# Fitting a nanobody to a UPF0102 protein

A bulky tryptophan follows a run of glycines and alanines on one helix of GCM10011511_10800, a UPF0102 protein from Bacteroidota. This protein is our target, and the binder is a nanobody, numbered sequentially along its chain.

Target sequence: MPSNTEIGSRGEMLAAQWLTKQGFDILKRNFRHGRYEVDIIAGRNAILHFIEVKSRRSITYGHPEESISRKKLEHILQGAAGWLCQWPGYRRVQYDVLAITIRNGAPPEYAFFEDVYL

Starting nanobody: QVQLQESGGGLVQAGGSLRLSCAASGRTSSILMMGWFRKAPGKEREFVAAINYSDGSTYYADSVKGRFAFSRDNAKNTVYLQMNSLKPEDTAVYYCVALAREPSGRSGNSGEFYWGQGTQVTVSS

The two are predicted to dock like this:
């Protein structure tokens, strides 16, 4: 069985591949500001997406949903502000979650939650 | 909404200085960052400088480091770009930009960019 480290690394690689197939440009991986990080920053249709990748080993009966603390979001947005200006083609920034379910013997399953609300 | 008005552009000789201003109005309490971009004929719009409103950190493109200085006046909701040792390659339309948090009713997970109309800077040899 894959380790938690191997699942996390595979999840981020699968996320980048899946997002590219969905038409995103992958702009940055593993962005950090202070103690907070964002797994993927990607662009599409003049929107910058801050994407947190969640990997897990099993399907649950409900769809994964994620709330991000307002404090984490505020720090990420404020910390990235000067860096975000370096991409002049974008008009909007939003925070998303990409959940990936990785199971032995089955293809990965993807659930993409845009503009996550707290 | 946030509205931005640039001023201070003009014609200057190489080696000279100019000071650009950008006044923000509207929902200015939602502003997270202010910055400057420039567009020269035949070139893509490029980043010049930015200031983070939460901690005052400044960022500069390599081409302007040491020559340009960013500052702000919180009381006037205005930011400034002091441009020294100007070169002909600094000739461009300079745009002020703001990143602002979205209004209530959204998650607070997003921001919006607002742009000024631009001010021309021309540096002659």
């Amino acid at each position: 069985m894959p380790s938690n480290t191997e699942i996390g690394s595979r999840g981020e690689m699968l996320a980048a591949q899946w997002l590219t197939k969905q038409g995103f440009d992958i702009l940055k991986r593993n962005f950090r500001h202070g103690r907070y990080e964002v797994d993927i920053i990607a662009g599409r249709n003049a929107i910058l997406h801050f994407i947190e990748v969640k990997s897990r080993r099993s399907i649950t009966y409900g769809h994964p949903e994620e709330s991000i603390s307002r404090k984490k979001l505020e720090h990420i947005l404020q910390g990235a502000a000067g860096w975000l200006c370096q991409w002049p083609g974008y008009r909007r920034v939003q925070y998303d979650v990409l959940a990936i379910t990785i199971r032995n013997g089955a293809p990965p399953e993807y659930a993409f939650f845009e503009d996550v609300y707290l | 909404q946030v509205q931005l008005q640039e001023s201070g552009g003009g014609l200057v000789q190489a080696g000279g200085s100019l000071r650009l201003s950008c006044a923000a109005s509207g929902r200015t309490s939602s502003i997270l960052m202010m910055g400057w971009f420039r567009k020269a004929p035949g070139k893509e719009r490029e980043f010049v400088a930015a200031i983070n409103y939460s901690d005052g950190s400044t960022y500069y493109a390599d081409s302007v480091k040491g020559r340009f200085a960013f500052s702000r006046d919180n009381a006037k909701n205005t930011v400034y770009l002091q441009m020294n040792s100007l070169k002909p390659e600094d000739t461009a339309v300079y745009y002020c930009v703001a990143l602002a948090r979205e209004p209530s009713g959204r998650s607070g997970n997003s921001g919006e960019f607002y742009w000024g109309q631009g001010t021309q800077v021309t540096v002659s040899s």

Every complex here is a model, and every outcome a prediction drawn from it, not a measurement. At each step, a script edits the running best, and the variant is compared with it.

## The binding loops

What happens with Leu99Lys in CDR3? The starting nanobody has no reliable pose, so Leu99 has no known partner. The variant ranks lower and is dropped. It too lacks a dependable pose, leaving no contacts to explain why.

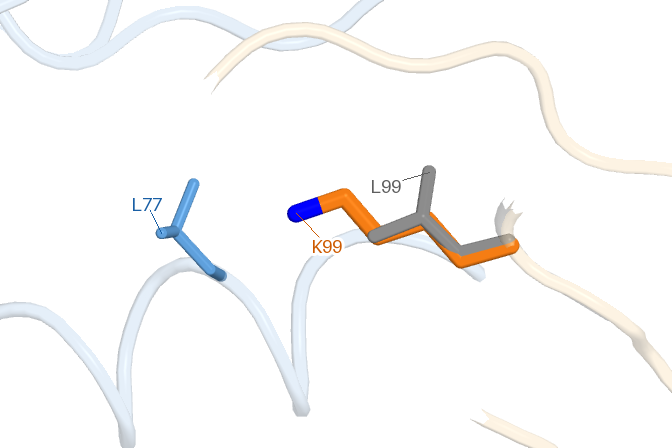
Leu99Lys near target Leu77, with the designs overlaid, the old side chain gray, the new one orange and the target blue. These views use one predicted model apiece and draw its polar contacts as dashes; the description keeps to bonds found in a majority of the models.

What about Met33Ala, Tyr59Trp and Ser110Thr, one in each CDR, again without known contacts? Computed binding goes up sharply, giving a new running best. Ala33 rests on target Ala81, Trp59 on His33, Gly82 and Trp83, and Thr110 on Arg92. A small side chain may let the helix approach while a broad ring covers its glycine, but no edit can be credited alone.

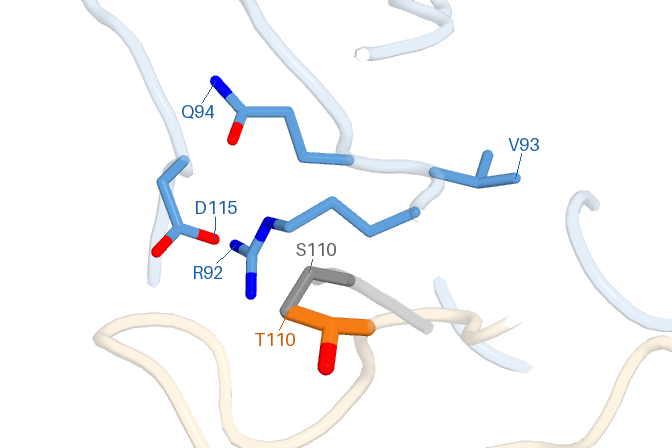
Ser110Thr beside target Arg92, Val93, Gln94 and Asp115.

How does Phe113Gln fare? This CDR3 ring lies against target Leu48, Leu84, Cys85, Tyr90, Arg91 and Val93, with a backbone hydrogen bond to Arg91. Predicted affinity decreases steeply, and no convincing pose remains. A flexible, polar amide probably suits this largely hydrophobic patch poorly.

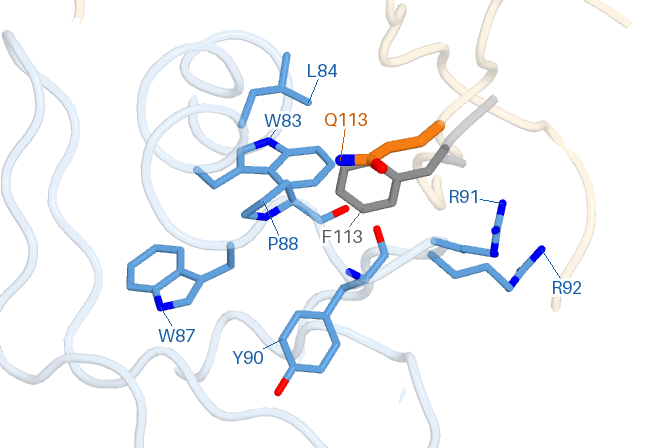
Phe113Gln among target Leu84, Trp87, Pro88, Tyr90 and Arg91.

And Asn52His, Trp59Tyr and Gly108Leu together? Asn52, in CDR2, hydrogen-bonds to the backbone of target Gln78 and Gly79, Trp59 covers Gly82 and Trp83, and Gly108 has no lasting partner. The variant is much less likely to bind, by the model, and has no settled pose. Histidine may crowd the helix, though the other edits could be responsible.

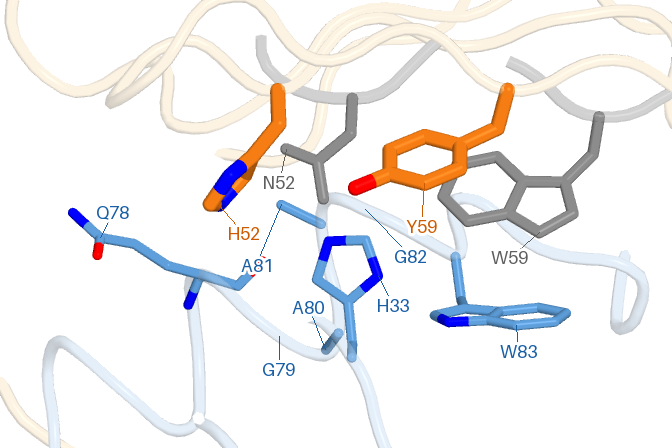
Asn52His and Trp59Tyr near target His33 and the helix from Gln78 to Trp83.

## The target's strand and the loop before it

What does Gly111Leu do? This CDR3 glycine makes a backbone hydrogen bond with target Val93. The edit is predicted to improve binding and joins the running best. Leu111 bonds to the Arg91 backbone instead and packs against Arg91 and Val93, plausibly adding nonpolar contact that glycine cannot offer. The nanobody's Phe113 leaves Leu48 and Leu84.

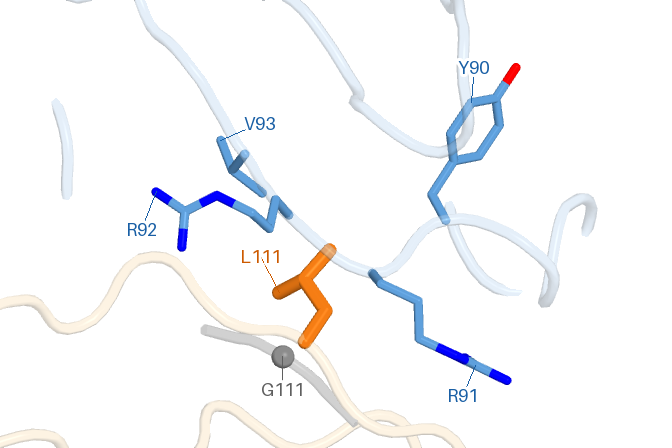
Gly111Leu, with the designs overlaid, along target Tyr90 to Val93.

How do Leu32Ala, Met34Lys and Phe113Leu combine? In CDR1, Leu32 touches target Leu77 and Ala81, and Met34 grazes Cys85; Phe113 now rests on Pro88. The trio ranks far lower, with no trustworthy pose. Smaller hydrophobic side chains or the added charge could each be the cause.

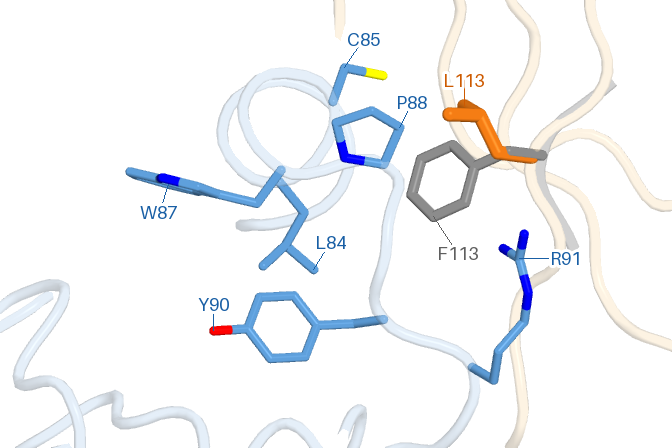
Phe113Leu, overlaid on the earlier pose, near target Cys85, Pro88 and Tyr90.

What if the ring against target Pro88 changes through Phe113His? Predicted affinity holds about level, so phenylalanine stays. Histidine keeps the Pro88 contact and hydrogen-bonds to the Cys85 backbone. Flat rings often stack against proline, which may be why this polar residue is tolerated.

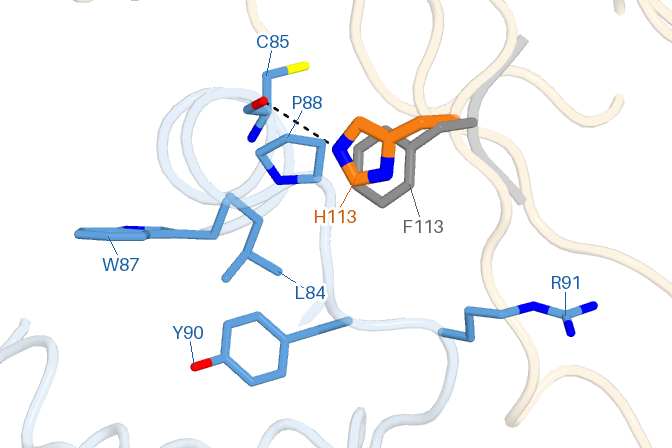
Phe113His beside target Cys85, Trp87 and Pro88.

## Along the helix

What comes of Gly35Asp, Ala50Ser and Thr110Gly? Gly35 brushes target Cys85, Ala50 packs against Gly82 and Cys85, and Thr110 skims Arg91. Computed binding goes down markedly. Asp35 presses on Cys85, Ser50 bonds to the Gly82 backbone as Asn52 loses that bond, and Gly110 still skims Arg91. Burying a charge beside cysteine may be costly, though that edit is not isolated.

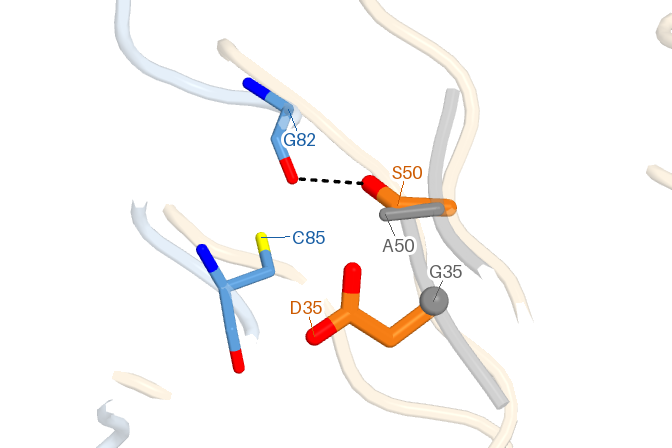
Ala50Ser and Gly35Asp facing target Gly82 and Cys85.

Where do Ala33Pro, Ser54Leu and Asn109Ile lead? Ala33 sits on target Ala81, and Ser54 grazes His33 and Gln78. Asn109, in CDR3, pairs with the Val93 backbone and hydrogen-bonds to Tyr117. The set is predicted to impair binding. Pro33 extends to Gly82 and Cys85, Leu54 only brushes Gln78, and Ile109 trades Tyr117 for Leu73, Glu74 and Leu77. Lost hydrogen bonds or a stiffened CDR1 might outweigh the added packing.

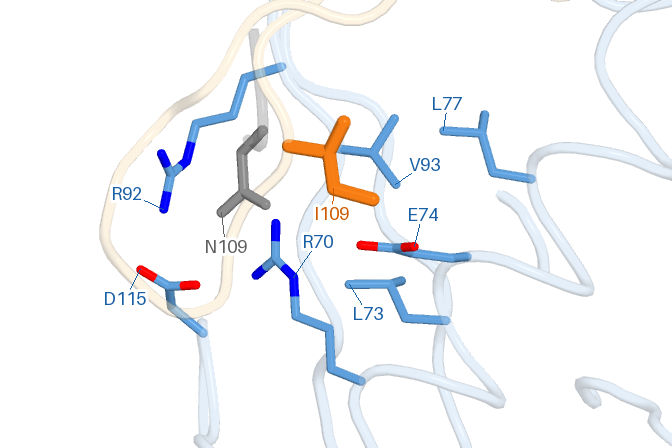
Asn109Ile among target Leu73, Glu74, Leu77 and Val93.

What does Arg101Leu change? This CDR3 arginine forms a salt bridge with target Glu74 and touches Leu77, but sits near the like-charged Arg70. The variant ranks about the same and is not kept. Leucine packs against Glu74 and Leu77, so losing both attraction and repulsion may roughly cancel out.

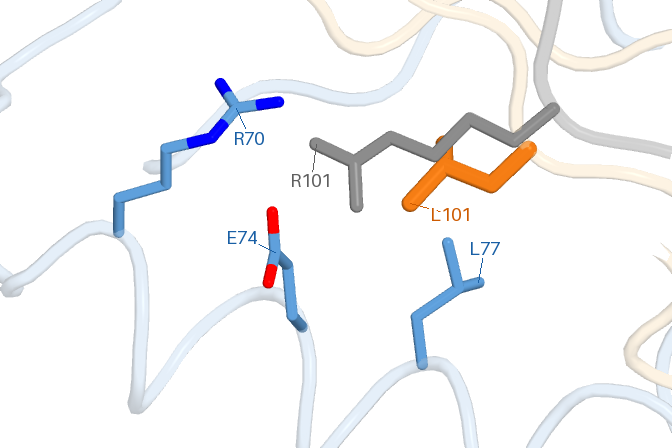
Arg101Leu near target Arg70, Glu74 and Leu77.

What about pairing Ala33Gly with Phe113Leu, where the old residues touch target Ala81 and Pro88, respectively? Predicted affinity decreases greatly, and the pose becomes unreliable. Both variants containing Leu113 have fared badly, which fits a preference for a ring, although neither tests it alone.

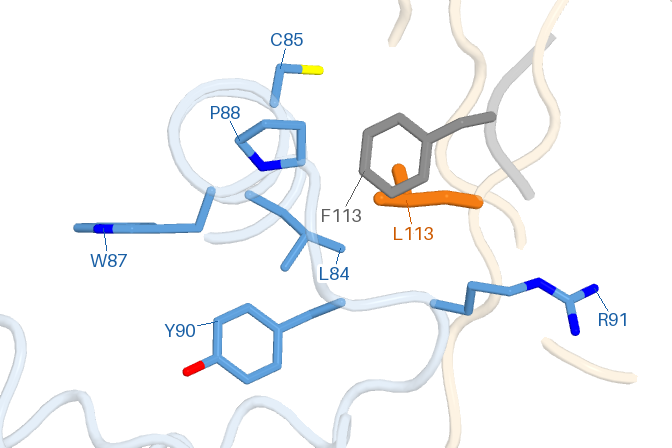
Phe113Leu near target Leu84, Cys85, Pro88 and Tyr90.

How does Ser54Tyr play out, given the serine's glancing contact with target His33 and Gln78? Computed binding is essentially unchanged, and serine stays. Tyrosine packs against Gln78, while the nanobody's Asn52 loses its bond to Gly82. The position seems peripheral enough to accommodate bulk without benefiting.

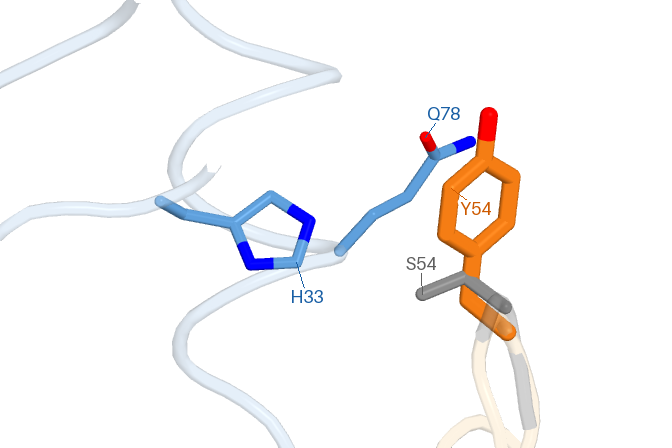
Ser54Tyr beside target His33 and Gln78.

And Trp59Tyr alone, at the ring covering target Gly82 and Trp83? The variant is about as likely to bind, by the model, so tryptophan remains. Tyrosine touches the same residues, suggesting that either ring can cover this stretch.

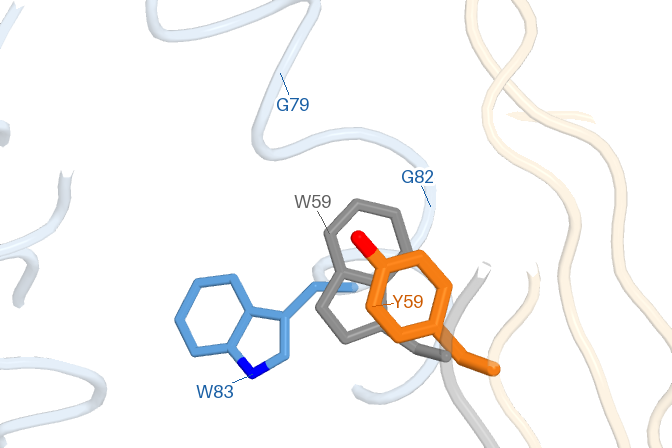
Trp59Tyr over target Gly79, Gly82 and Trp83.

## Between helix and strand

What follows from Ser57Asn, Asn109Leu and Leu111Asn? Ser57 has no regular partner, Asn109 touches target Val93 and Tyr117, and Leu111 touches Arg91 and Val93. The combination ranks lower. Asn57 stays unengaged, Leu109 reaches Leu73 and Asn111 meets Leu77. The backbone bonds to the strand survive, so lost side-chain contacts there may be the cost.

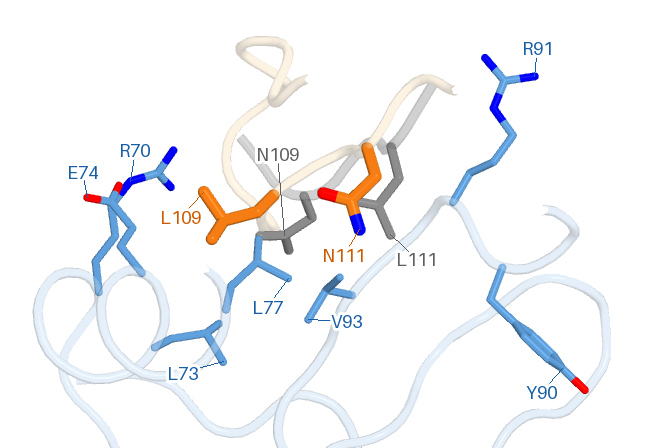
Asn109Leu and Leu111Asn near target Leu73, Leu77, Arg91 and Val93.

How about Leu32Ile with Asn109Phe? Leu32 lies on target Leu77 and Ala81, while Asn109 bonds to Val93 and Tyr117. Predicted affinity increases, and this becomes the running best. Ile32 keeps the same partners. Phe109 retains the Val93 backbone bond and spreads across Arg70, Leu73, Glu74, Leu77 and Val93, while nearby CDR3 residues gain hydrogen bonds to Arg70 and Arg92. A ring spanning helix and strand is the likelier explanation, though Ile32 may contribute.

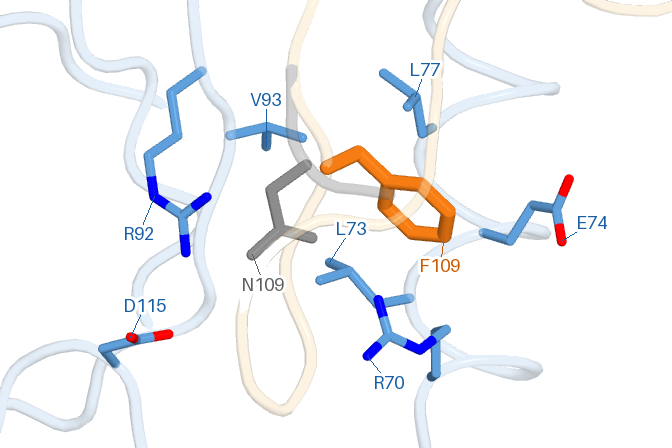
Asn109Phe among target Arg70, Leu73, Glu74, Leu77 and Val93.

What do Asn52Ser and Glu112Trp bring? Asn52 now bonds to the backbone of target Gly79 and Gly82, and Glu112 makes no steady contact. Computed binding stays about level, and neither edit is kept. Ser52 still bonds to Gly82 and Trp112 finds no partner, suggesting that a small hydrogen-bond donor suffices at 52.

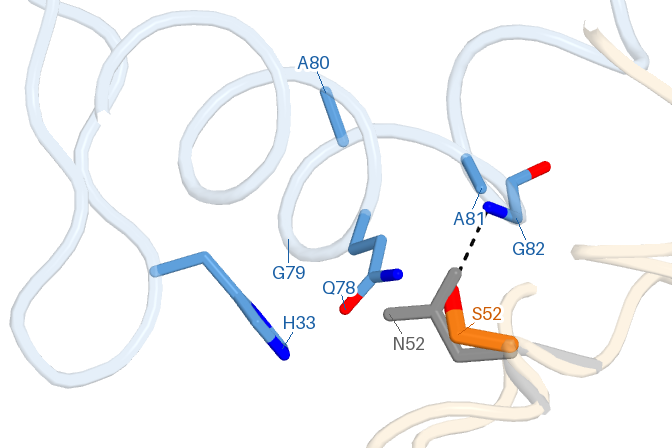
Asn52Ser beside target Gly79 and Gly82.

What happens with Trp59Tyr and Leu111Gly, both starting residues? Trp59 covers target Gly82 and Trp83, while Leu111 now nestles against Leu77 and Tyr90 through Val93. The pair is predicted to impair binding severely, leaving no credible pose. Since Trp59Tyr alone was neutral earlier, losing the leucine's packing is the likelier cause.

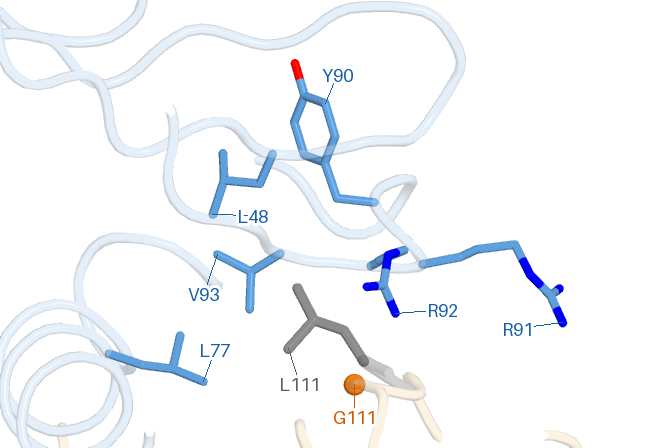
Leu111Gly, overlaid on the earlier pose, near target Leu77 and Tyr90 to Val93.

How do Asn52Ser, Arg101Leu and Glu112Trp behave together? Asn52 bonds to target Gly79 and Gly82, Arg101 meets Glu74 and Leu77, and Glu112 is unengaged. The variant ranks alongside the running best without replacing it. Ser52 keeps those backbone bonds, Leu101 touches Leu77, and Trp112 remains free. The salt bridge again appears dispensable.

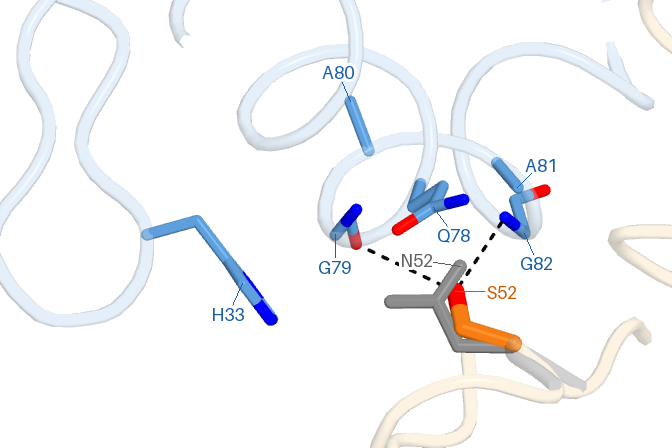
Asn52Ser along the target helix from Gln78 to Gly82.

## What this target wants

The best design carries Leu32Ile, Met33Ala, Tyr59Trp, Asn109Phe, Ser110Thr and Gly111Leu. It ranks far above the start, with a moderately confident predicted interface.

Final nanobody: QVQLQESGGGLVQAGGSLRLSCAASGRTSSIIAMGWFRKAPGKEREFVAAINYSDGSTWYADSVKGRFAFSRDNAKNTVYLQMNSLKPEDTAVYYCVALAREPSGRSGFTLEFYWGQGTQVTVSS

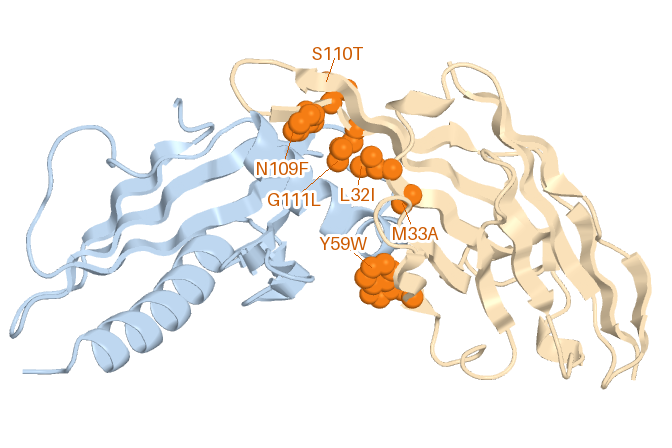
The final complex, with the target pale blue, the nanobody pale orange and side chains that differ from the start as orange spheres.

The predictions favor hydrophobic CDR3 side chains between the target's helix and strand, with backbone hydrogen bonds to Arg91 and Val93. Leucine at nanobody position 111 has the most direct support. Phenylalanine at 109 has support only alongside Ile32, and position 113 appears to want a flat ring against target Pro88.

Along the helix, they favor close-fitting nonpolar residues at nanobody positions 32, 33 and 50, a small hydrogen-bond donor at 52 and an aromatic ring at 59. Positions 54, 101 and 112 look permissive.

They argue against glutamine at 113 and lysine at 99. On the weaker evidence of combined edits, they also disfavor leucine at 113, glycine or asparagine at 111, and charged residues near the target's Cys85.